The target is a heme-binding protein from Chloroflexota: MATLTLAEAETILAAAKAKVFEMGAKMSVSVVDPRGDLIGMFRTDGAPWRTPAISRAKAVSSACFGRPSGELTDNAMSPVFRGMMAMEGGHMIPGQGALPVYRDGELVGAVGGSGGTAQQDEDSAQAGIDAVGLKTSA

The starting nanobody, numbered sequentially along its chain: EVQLVESGGGLVQPGGSLTLSCAASGFTFSDSLMAWYRQAPGKKRELVAGVGPQGRKSYMDSVKGRFTISRDNAKNSVYLQMNSLRAEDTAVYYCAASDLRVRGKDYWGQGTLVTVSS

Structure prediction before any mutation:
Amino acid sequence: MATLTLAEAETILAAAKAKVFEMGAKMSVSVVDPRGDLIGMFRTDGAPWRTPAISRAKAVSSACFGRPSGELTDNAMSPVFRGMMAMEGGHMIPGQGALPVYRDGELVGAVGGSGGTAQQDEDSAQAGIDAVGLKTSA
Amino acid sequence: EVQLVESGGGLVQPGGSLTLSCAASGFTFSDSLMAWYRQAPGKKRELVAGVGPQGRKSYMDSVKGRFTISRDNAKNSVYLQMNSLRAEDTAVYYCAASDLRVRGKDYWGQGTLVTVSS
Repeated sequence: MATLTLAEAETILAAAKAKVFEMGAKMSVSVVDPRGDLIGMFRTDGAPWRTPAISRAKAVSSACFGRPSGELTDNAMSPVFRGMMAMEGGHMIPGQGALPVYRDGELVGAVGGSGGTAQQDEDSAQAGIDAVGLKTSA
Repeated sequence: EVQLVESGGGLVQPGGSLTLSCAASGFTFSDSLMAWYRQAPGKKRELVAGVGPQGRKSYMDSVKGRFTISRDNAKNSVYLQMNSLRAEDTAVYYCAASDLRVRGKDYWGQGTLVTVSS
């Protein structure tokens, strides 16, 4: 069963943190495995108190659906989709900021940010994934 | 044309088991969120269980440990294994789908009746 290793998650987080500082943002970034279980995260000093939970919840969305969490925004109005989100109790959030991670076409995890603009959140995830040489699509 | 066709409902005694099946066609099943809802007489329809395209399963609290949702992408089918059935599980059970490729579009089956009675 392929999944991101701790070493890969640490590299992702280091690169994402560098990107967050470059952008001047105060954010949290989370890395999860394909099941949505947390591997690692960081919260910058001054990041709003909800950003750790939100960064993780966006990453879980990307892992669950295998696609950028921003692509789920249009589906958020579907009653069936909303029912599933409600059943997850706030542990899965649609909305831009997270990207899935693929190795050789296989989903191995996801990365999500929170605290910047929606694009800054996603850019920090992208920077982390680039640093390990993996893809954001199958 | 999208179709969701439920089967497997019936009369069962308390403590018994049933397996519900839902055969799907007319949309990209492998990219969809699949769910089972139920509606008891005089009550609002409620979400019982859901399964995402990557296999993540979710359950309402009252059925956790007793019901299991599963999907078979090769057969475009979703199942609900219901064990340790109780009278309060009596309802019409509906298969539902959200096609993640089509904005805001849900599909619903016609329902299959489950009656749990002595």

Every structure described here, and every gain, loss or tie in binding, is a computational estimate rather than a measurement.

## Variant 1: V51M and R56M

Is the V51M/R56M variant a poorer binder than its parent, the starting nanobody?

Result: No, it is predicted to be about equivalent. In CDR2, Arg56 forms a salt bridge with target Glu88 and a hydrogen bond to the backbone of target Arg35. Met56 trades these for packing against target Arg35, Val60, Ala63 and Cys64, while Met51 only grazes target Met84. Nonpolar contact may offset the lost polar bonds. Neither mutation is kept.

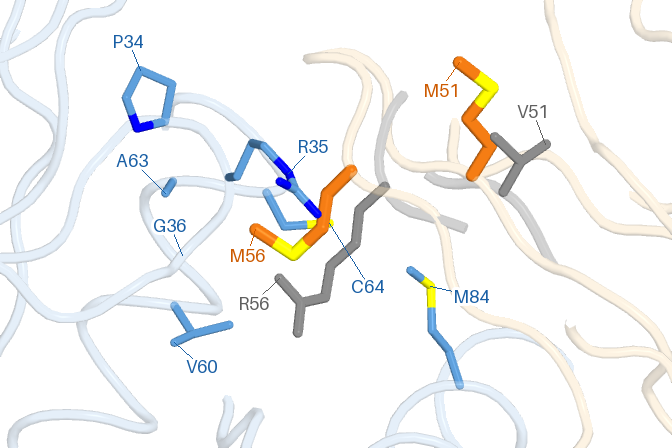
R56M and V51M near target Arg35, Val60, Cys64 and Met84, with old side chains in gray, new ones in orange and target residues in blue. Each close-up shows one of several predicted models, with close polar atoms joined by dashes; a bond that most other predictions lack is treated as absent in the text.

## Variant 2: R103D

Which way does affinity move with R103D?

Result: Sharply downward, in the prediction. The parent's Arg103, in CDR3, rests against target Asp74, whereas the variant has no reliable binding pose. An aspartate here would put like charges side by side, so repulsion is a plausible cause. The parent stays.

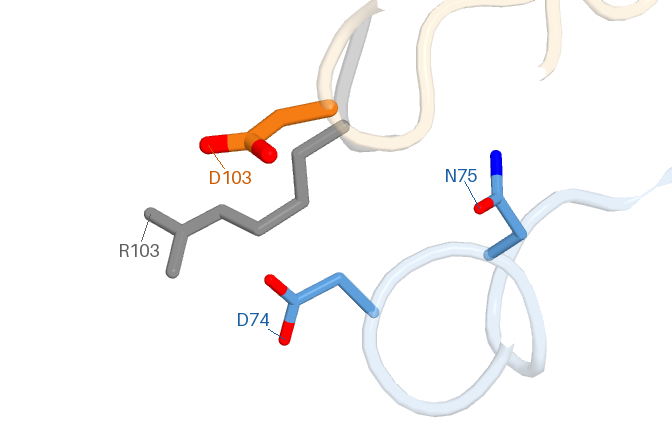
R103D beside target Asp74 and Asn75.

## Variant 3: S58D and A96R

Might the S58D/A96R variant be expected to bind more poorly?

Result: Yes, much poorer binding is expected. Ser58 in CDR2 hydrogen-bonds to target Glu88 and touches target Met84 and Met87, while Ala96 in CDR3 just reaches target Val80. The variant cannot be placed with confidence and is dropped. Asp58 could repel the glutamate, or Arg96 could crowd the valine.

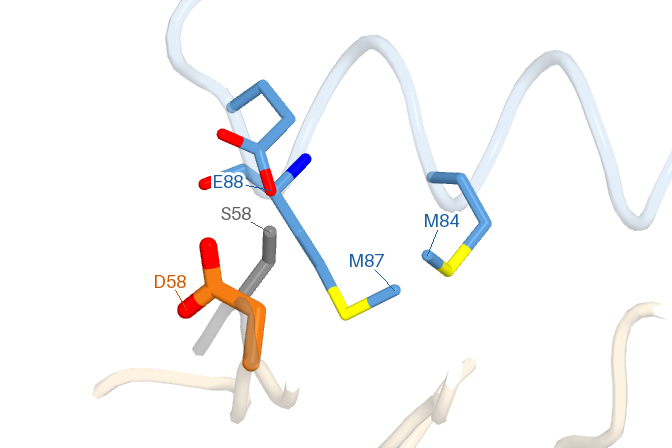
S58D with target Met84, Met87 and Glu88.

## Variant 4: Y59R and G104K

If the Y59R/G104K variant were made, would it lose grip on the target?

Result: Yes, its modelled grip loosens. Tyr59 in CDR2 only brushes target Met87, and Gly104 in CDR3 skims target Asp74, Asn75 and Ser78. These light contacts do not explain the loss, and the variant's pose is uncertain, though replacing glycine can restrict a loop's shape. The parent is retained.

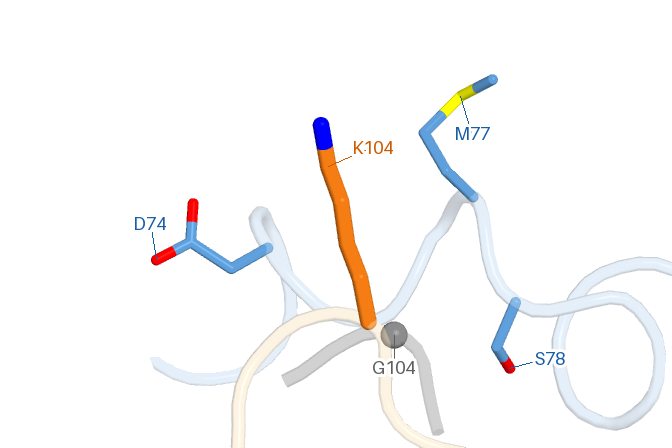
G104K near target Asp74, Met77 and Ser78.

## Variant 5: S58K and Y59W

Is the S58K/Y59W variant expected to keep, gain or lose binding?

Result: It is predicted to lose a great deal. Lysine might seem a natural partner for target Glu88, yet no convincing complex emerges. Small Ser58 may fit between that glutamate and the target's methionines where a long chain cannot, although the bulkier Trp59 could also be responsible. Both mutations are discarded.

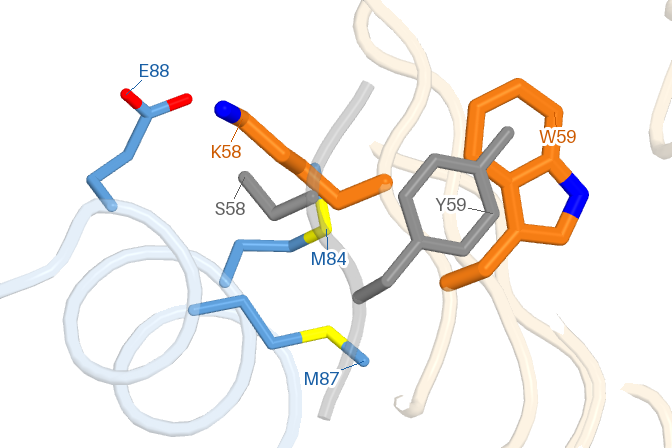
S58K and Y59W beside target Met84, Met87 and Glu88.

## Variant 6: R56N and R103H

Suppose someone swapped in R56N and R103H. Would that be an upgrade?

Result: No, a large predicted downgrade. In the parent, Arg56 reaches target Arg35 and Glu88, and Arg103 meets target Asp74. The shorter, largely uncharged replacements may fall short of those partners, but without a dependable pose the blame cannot be divided. The parent stands.

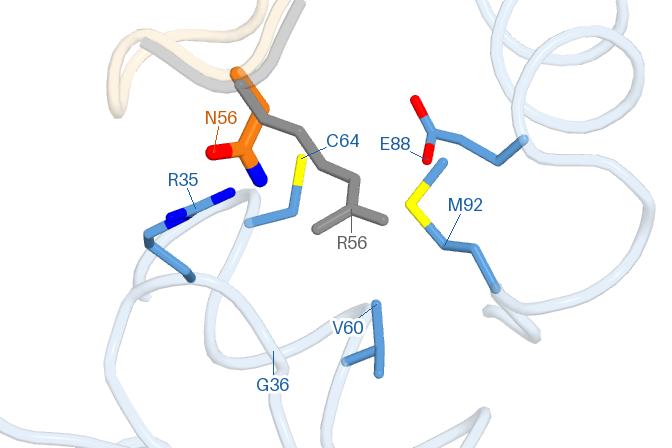
R56N among target Arg35, Val60, Cys64, Glu88 and Met92.

## Variant 7: R56K

Is the R56K variant a poorer binder than the parent?

Result: Yes, it is predicted to be poorer. Lysine keeps the charge that pairs Arg56 with target Glu88, but the variant finds no clear pose and is set aside. Since methionine is tolerated alongside V51M, shape and packing near target Cys64 probably matter, and positive charge alone seems insufficient.

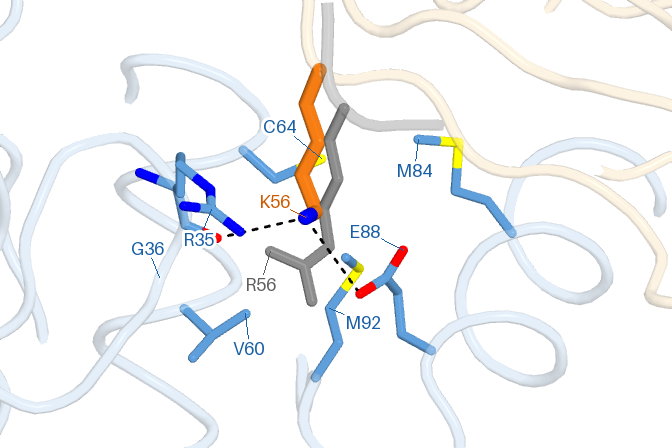
R56K with target Arg35, Val60, Cys64, Met84 and Glu88.

## Variant 8: P53S

In which direction does P53S move affinity?

Result: Strongly upward, as modelled. Pro53 in CDR2 leans on target Phe65, whereas Ser53 hydrogen-bonds to that residue's backbone, something proline has no donor for. Elsewhere, Arg56 gains contact with target Val60 and Leu100 gains a backbone hydrogen bond to target Asn75, while Ser58 loses contact with target Met84. The new bond and a freer loop may help the nanobody settle. This variant becomes the parent.

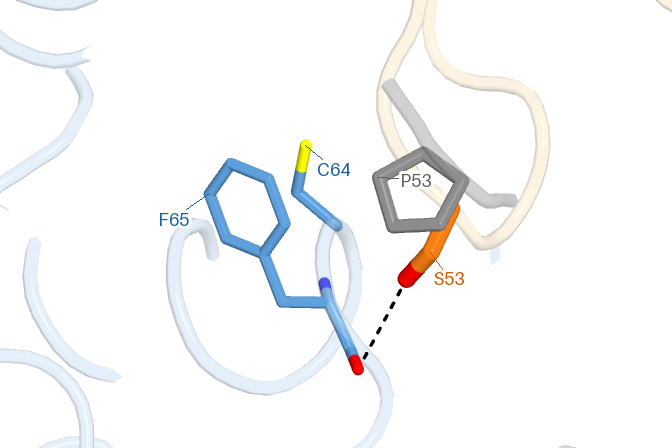
P53S next to target Cys64 and Phe65.

## Variant 9: Q54R

Should we expect poorer binding from Q54R?

Result: Yes, weaker binding is expected. Gln54 in CDR2 lies across target Ala63 to Gly66 and Leu107, with its backbone hydrogen-bonded to that of target Cys64. Arg54 keeps only part of the packing and loses the bond. Ser53's bond to target Phe65 and Asp31's salt bridge to target Arg67 also disappear, suggesting that a long, charged chain on this mostly nonpolar patch shifts the loops. Q54R is not kept.

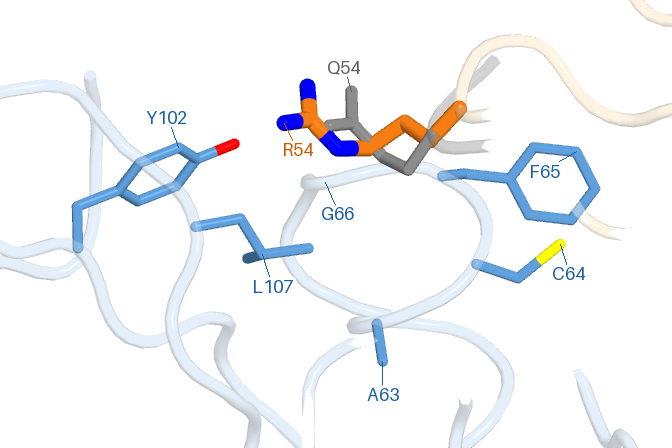
Q54R against target Cys64, Phe65, Tyr102 and Leu107.

## Variant 10: R56E and Y59I

Would a variant carrying R56E and Y59I lose its hold on the target?

Result: Yes, its predicted hold loosens greatly. Glu56 puts a negative charge where arginine pairs with target Glu88, a likely reason that no trustworthy pose appears. Tyr59 hardly touches target Met87, but an effect of Ile59 cannot be excluded. The parent is unchanged.

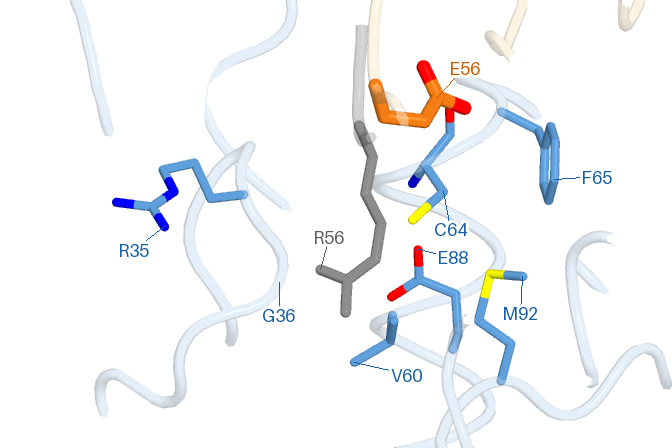
R56E near target Arg35, Val60, Cys64 and Glu88.

## Variant 11: S98A and D99N

Will binding likely be kept, gained or lost with S98A and D99N?

Result: Lost, by a wide predicted margin. In CDR3, Ser98 hydrogen-bonds to target Ser78 and sits against target Val80, while Asp99 only grazes target Asn75. Alanine removes the bonding hydroxyl, which may explain the drop, though the pose is unresolved and D99N also removes a charge. Neither is carried forward.

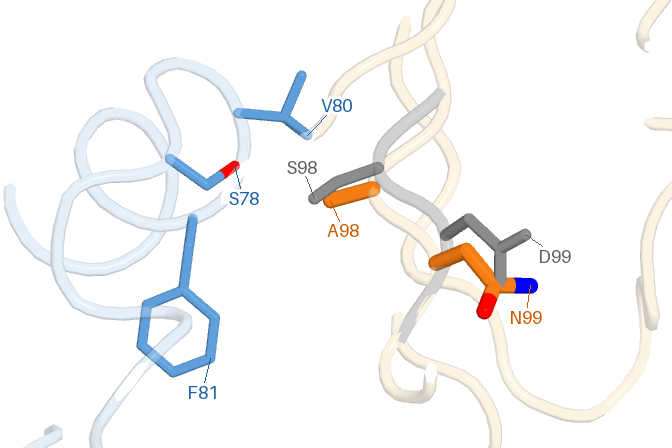
S98A and D99N with target Ser78, Val80 and Phe81.

## Variant 12: D106W

Suppose D106W goes in. Is that an upgrade for binding?

Result: No, a steep computed downgrade. Asp106 in CDR3 hydrogen-bonds to target Ser78 and the backbone of target Val80, at the start of a helix. Such sites expose backbone NH groups and often favor small hydrogen-bond acceptors. Bulky tryptophan presumably cannot fill that role, and the variant, lacking a credible pose, is dropped.

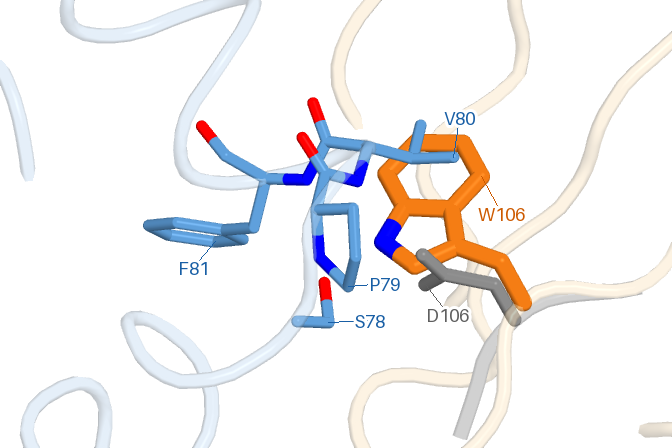
D106W laid onto the parent's pose, near target Ser78, Pro79, Val80 and Phe81.

## Variant 13: D106I

Does D106I make a poorer binder than the parent?

Result: Yes, a far poorer one by prediction. Isoleucine could in principle pack against target Val80, but its side chain cannot reproduce Asp106's hydrogen bonds. Again no firm pose emerges, which points to polarity mattering beyond size. Asp106 stays.

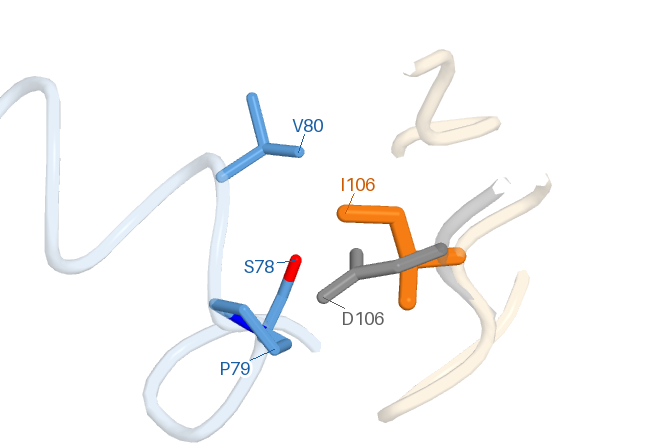
D106I beside target Ser78, Pro79 and Val80.

## Variant 14: Q54M and S98N

Where does affinity go with Q54M and S98N?

Result: Far upward, according to the prediction. Met54 keeps the backbone bond to target Cys64 and lays a nonpolar chain against target Phe65 and Leu107. Asn98 preserves the hydrogen bond to target Ser78, adds one to target Asn75 and extends its packing to target Phe81. Ala96 also settles onto target Val80, while Leu100 loses its backbone bond to target Asn75. Either mutation could drive the gain, and both enter the new parent.

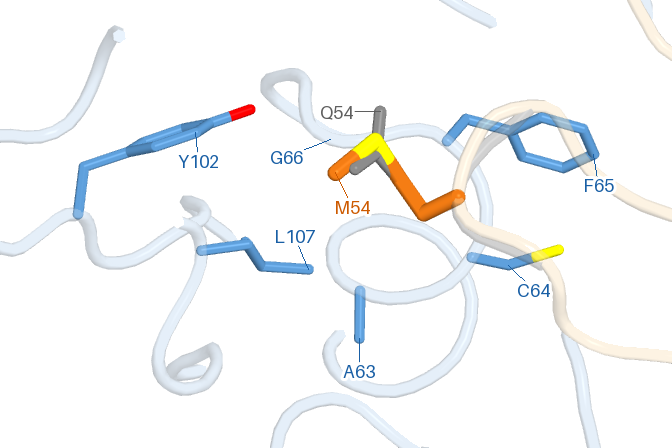
Q54M against target Cys64, Phe65, Gly66 and Leu107.

## Variant 15: D106S

Might the D106S variant bind more poorly?

Result: Yes, poorer binding is expected. Like aspartate, Ser106 hydrogen-bonds to target Ser78 and the Val80 backbone, and it also touches target Pro79. However, Ala96 loses its packing on target Val80, and Asp99 its backbone bond to target Asn75. A neutral hydroxyl may suit the partially positive helix end less well than a carboxylate. The parent stays.

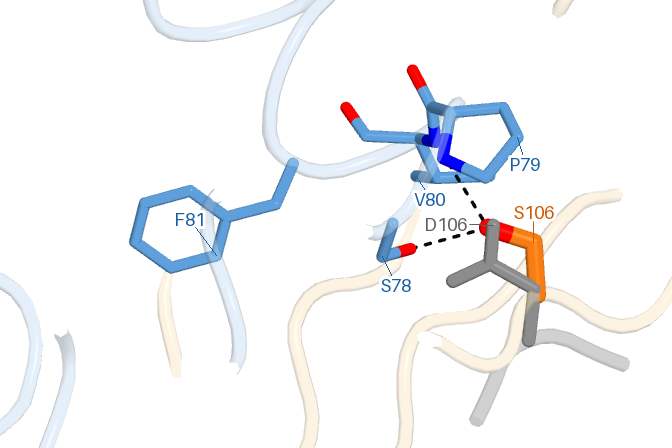
D106S with target Ser78, Pro79, Val80 and Phe81.

## Variant 16: G52A and R103P

If the G52A/R103P variant were made, would its grip loosen?

Result: No, its grip is predicted to tighten. Gly52 in CDR2 scarcely reaches the target, but alanine's methyl group packs against target Cys64 and Phe65. Pro103 gives up arginine's salt bridge with target Asp74 yet rests on both it and target Asn75. Leu100 gains contact with target Arg67, while Ala96 slips off target Val80. Closer packing or stiffer loops may account for the gain, though neither mutation is tested alone. Both join the parent.

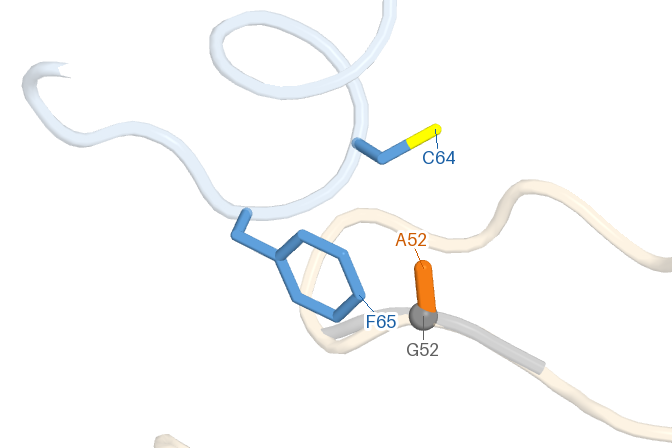
G52A next to target Cys64 and Phe65.

## Variant 17: A35V and L100V

Is the A35V/L100V variant likely to keep, gain or lose binding?

Result: It is expected to keep about the same binding. Val35 in CDR1 packs against target Val80, which alanine only brushes, but framework Tyr37 loses that contact. Val100 in CDR3 retains leucine's contacts with target Phe65 and Arg67, adding target Phe81 and a backbone bond to target Asn75. The added contacts bring no clear benefit, and the parent is retained.

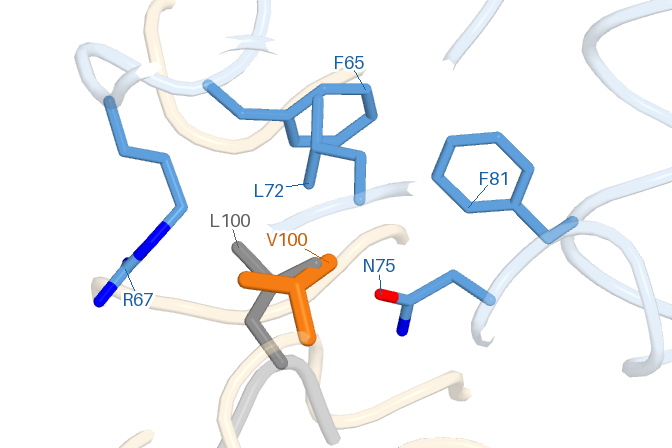
L100V among target Phe65, Arg67, Leu72, Asn75 and Phe81.

## What this target wants

The best design carries G52A, P53S, Q54M, S98N and R103P, and is predicted to bind far better than the start.

Its sequence: EVQLVESGGGLVQPGGSLTLSCAASGFTFSDSLMAWYRQAPGKKRELVAGVASMGRKSYMDSVKGRFTISRDNAKNSVYLQMNSLRAEDTAVYYCAANDLRVPGKDYWGQGTLVTVSS

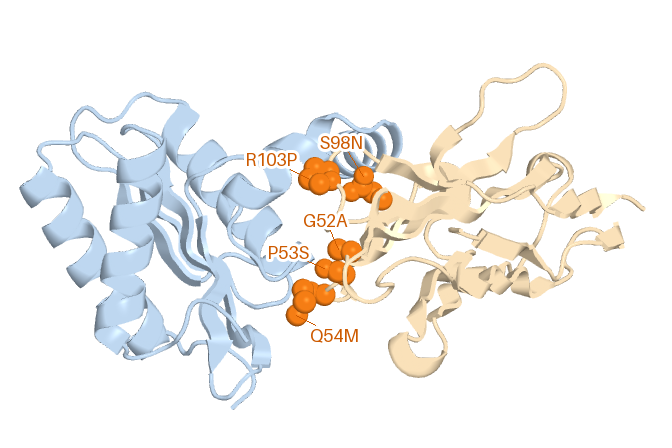
The final complex, with the target in pale blue, the nanobody in pale orange and the mutated side chains as orange spheres.

The predictions favor a binder that covers the target's nonpolar helical surface and hydrogen-bonds to the exposed backbone nearby. Binder Leu33, Tyr37, Leu47 and Trp108, never varied here, together cover target Val80, Phe81, Met84 and Met87, while binder Asp31 pairs with target Arg67.

In CDR2, they favor small residues at 52 and 53 and an uncharged chain such as methionine at 54, all near target Cys64 and Phe65. Serine in place of Pro53 is the only gain isolated to one mutation, although its hydrogen bond is not evident in the final complex. Arg56 and Ser58 suit target Glu88.

In CDR3, they favor a hydrogen-bonding residue such as asparagine at 98, leucine or valine at 100, and aspartate at 106 against the start of the target helix. Proline works at 103, at least alongside Ala52.

They disfavor acidic residues facing target Asp74 or Glu88, arginine at binder position 54, lysine at 56 and nonpolar side chains at 106.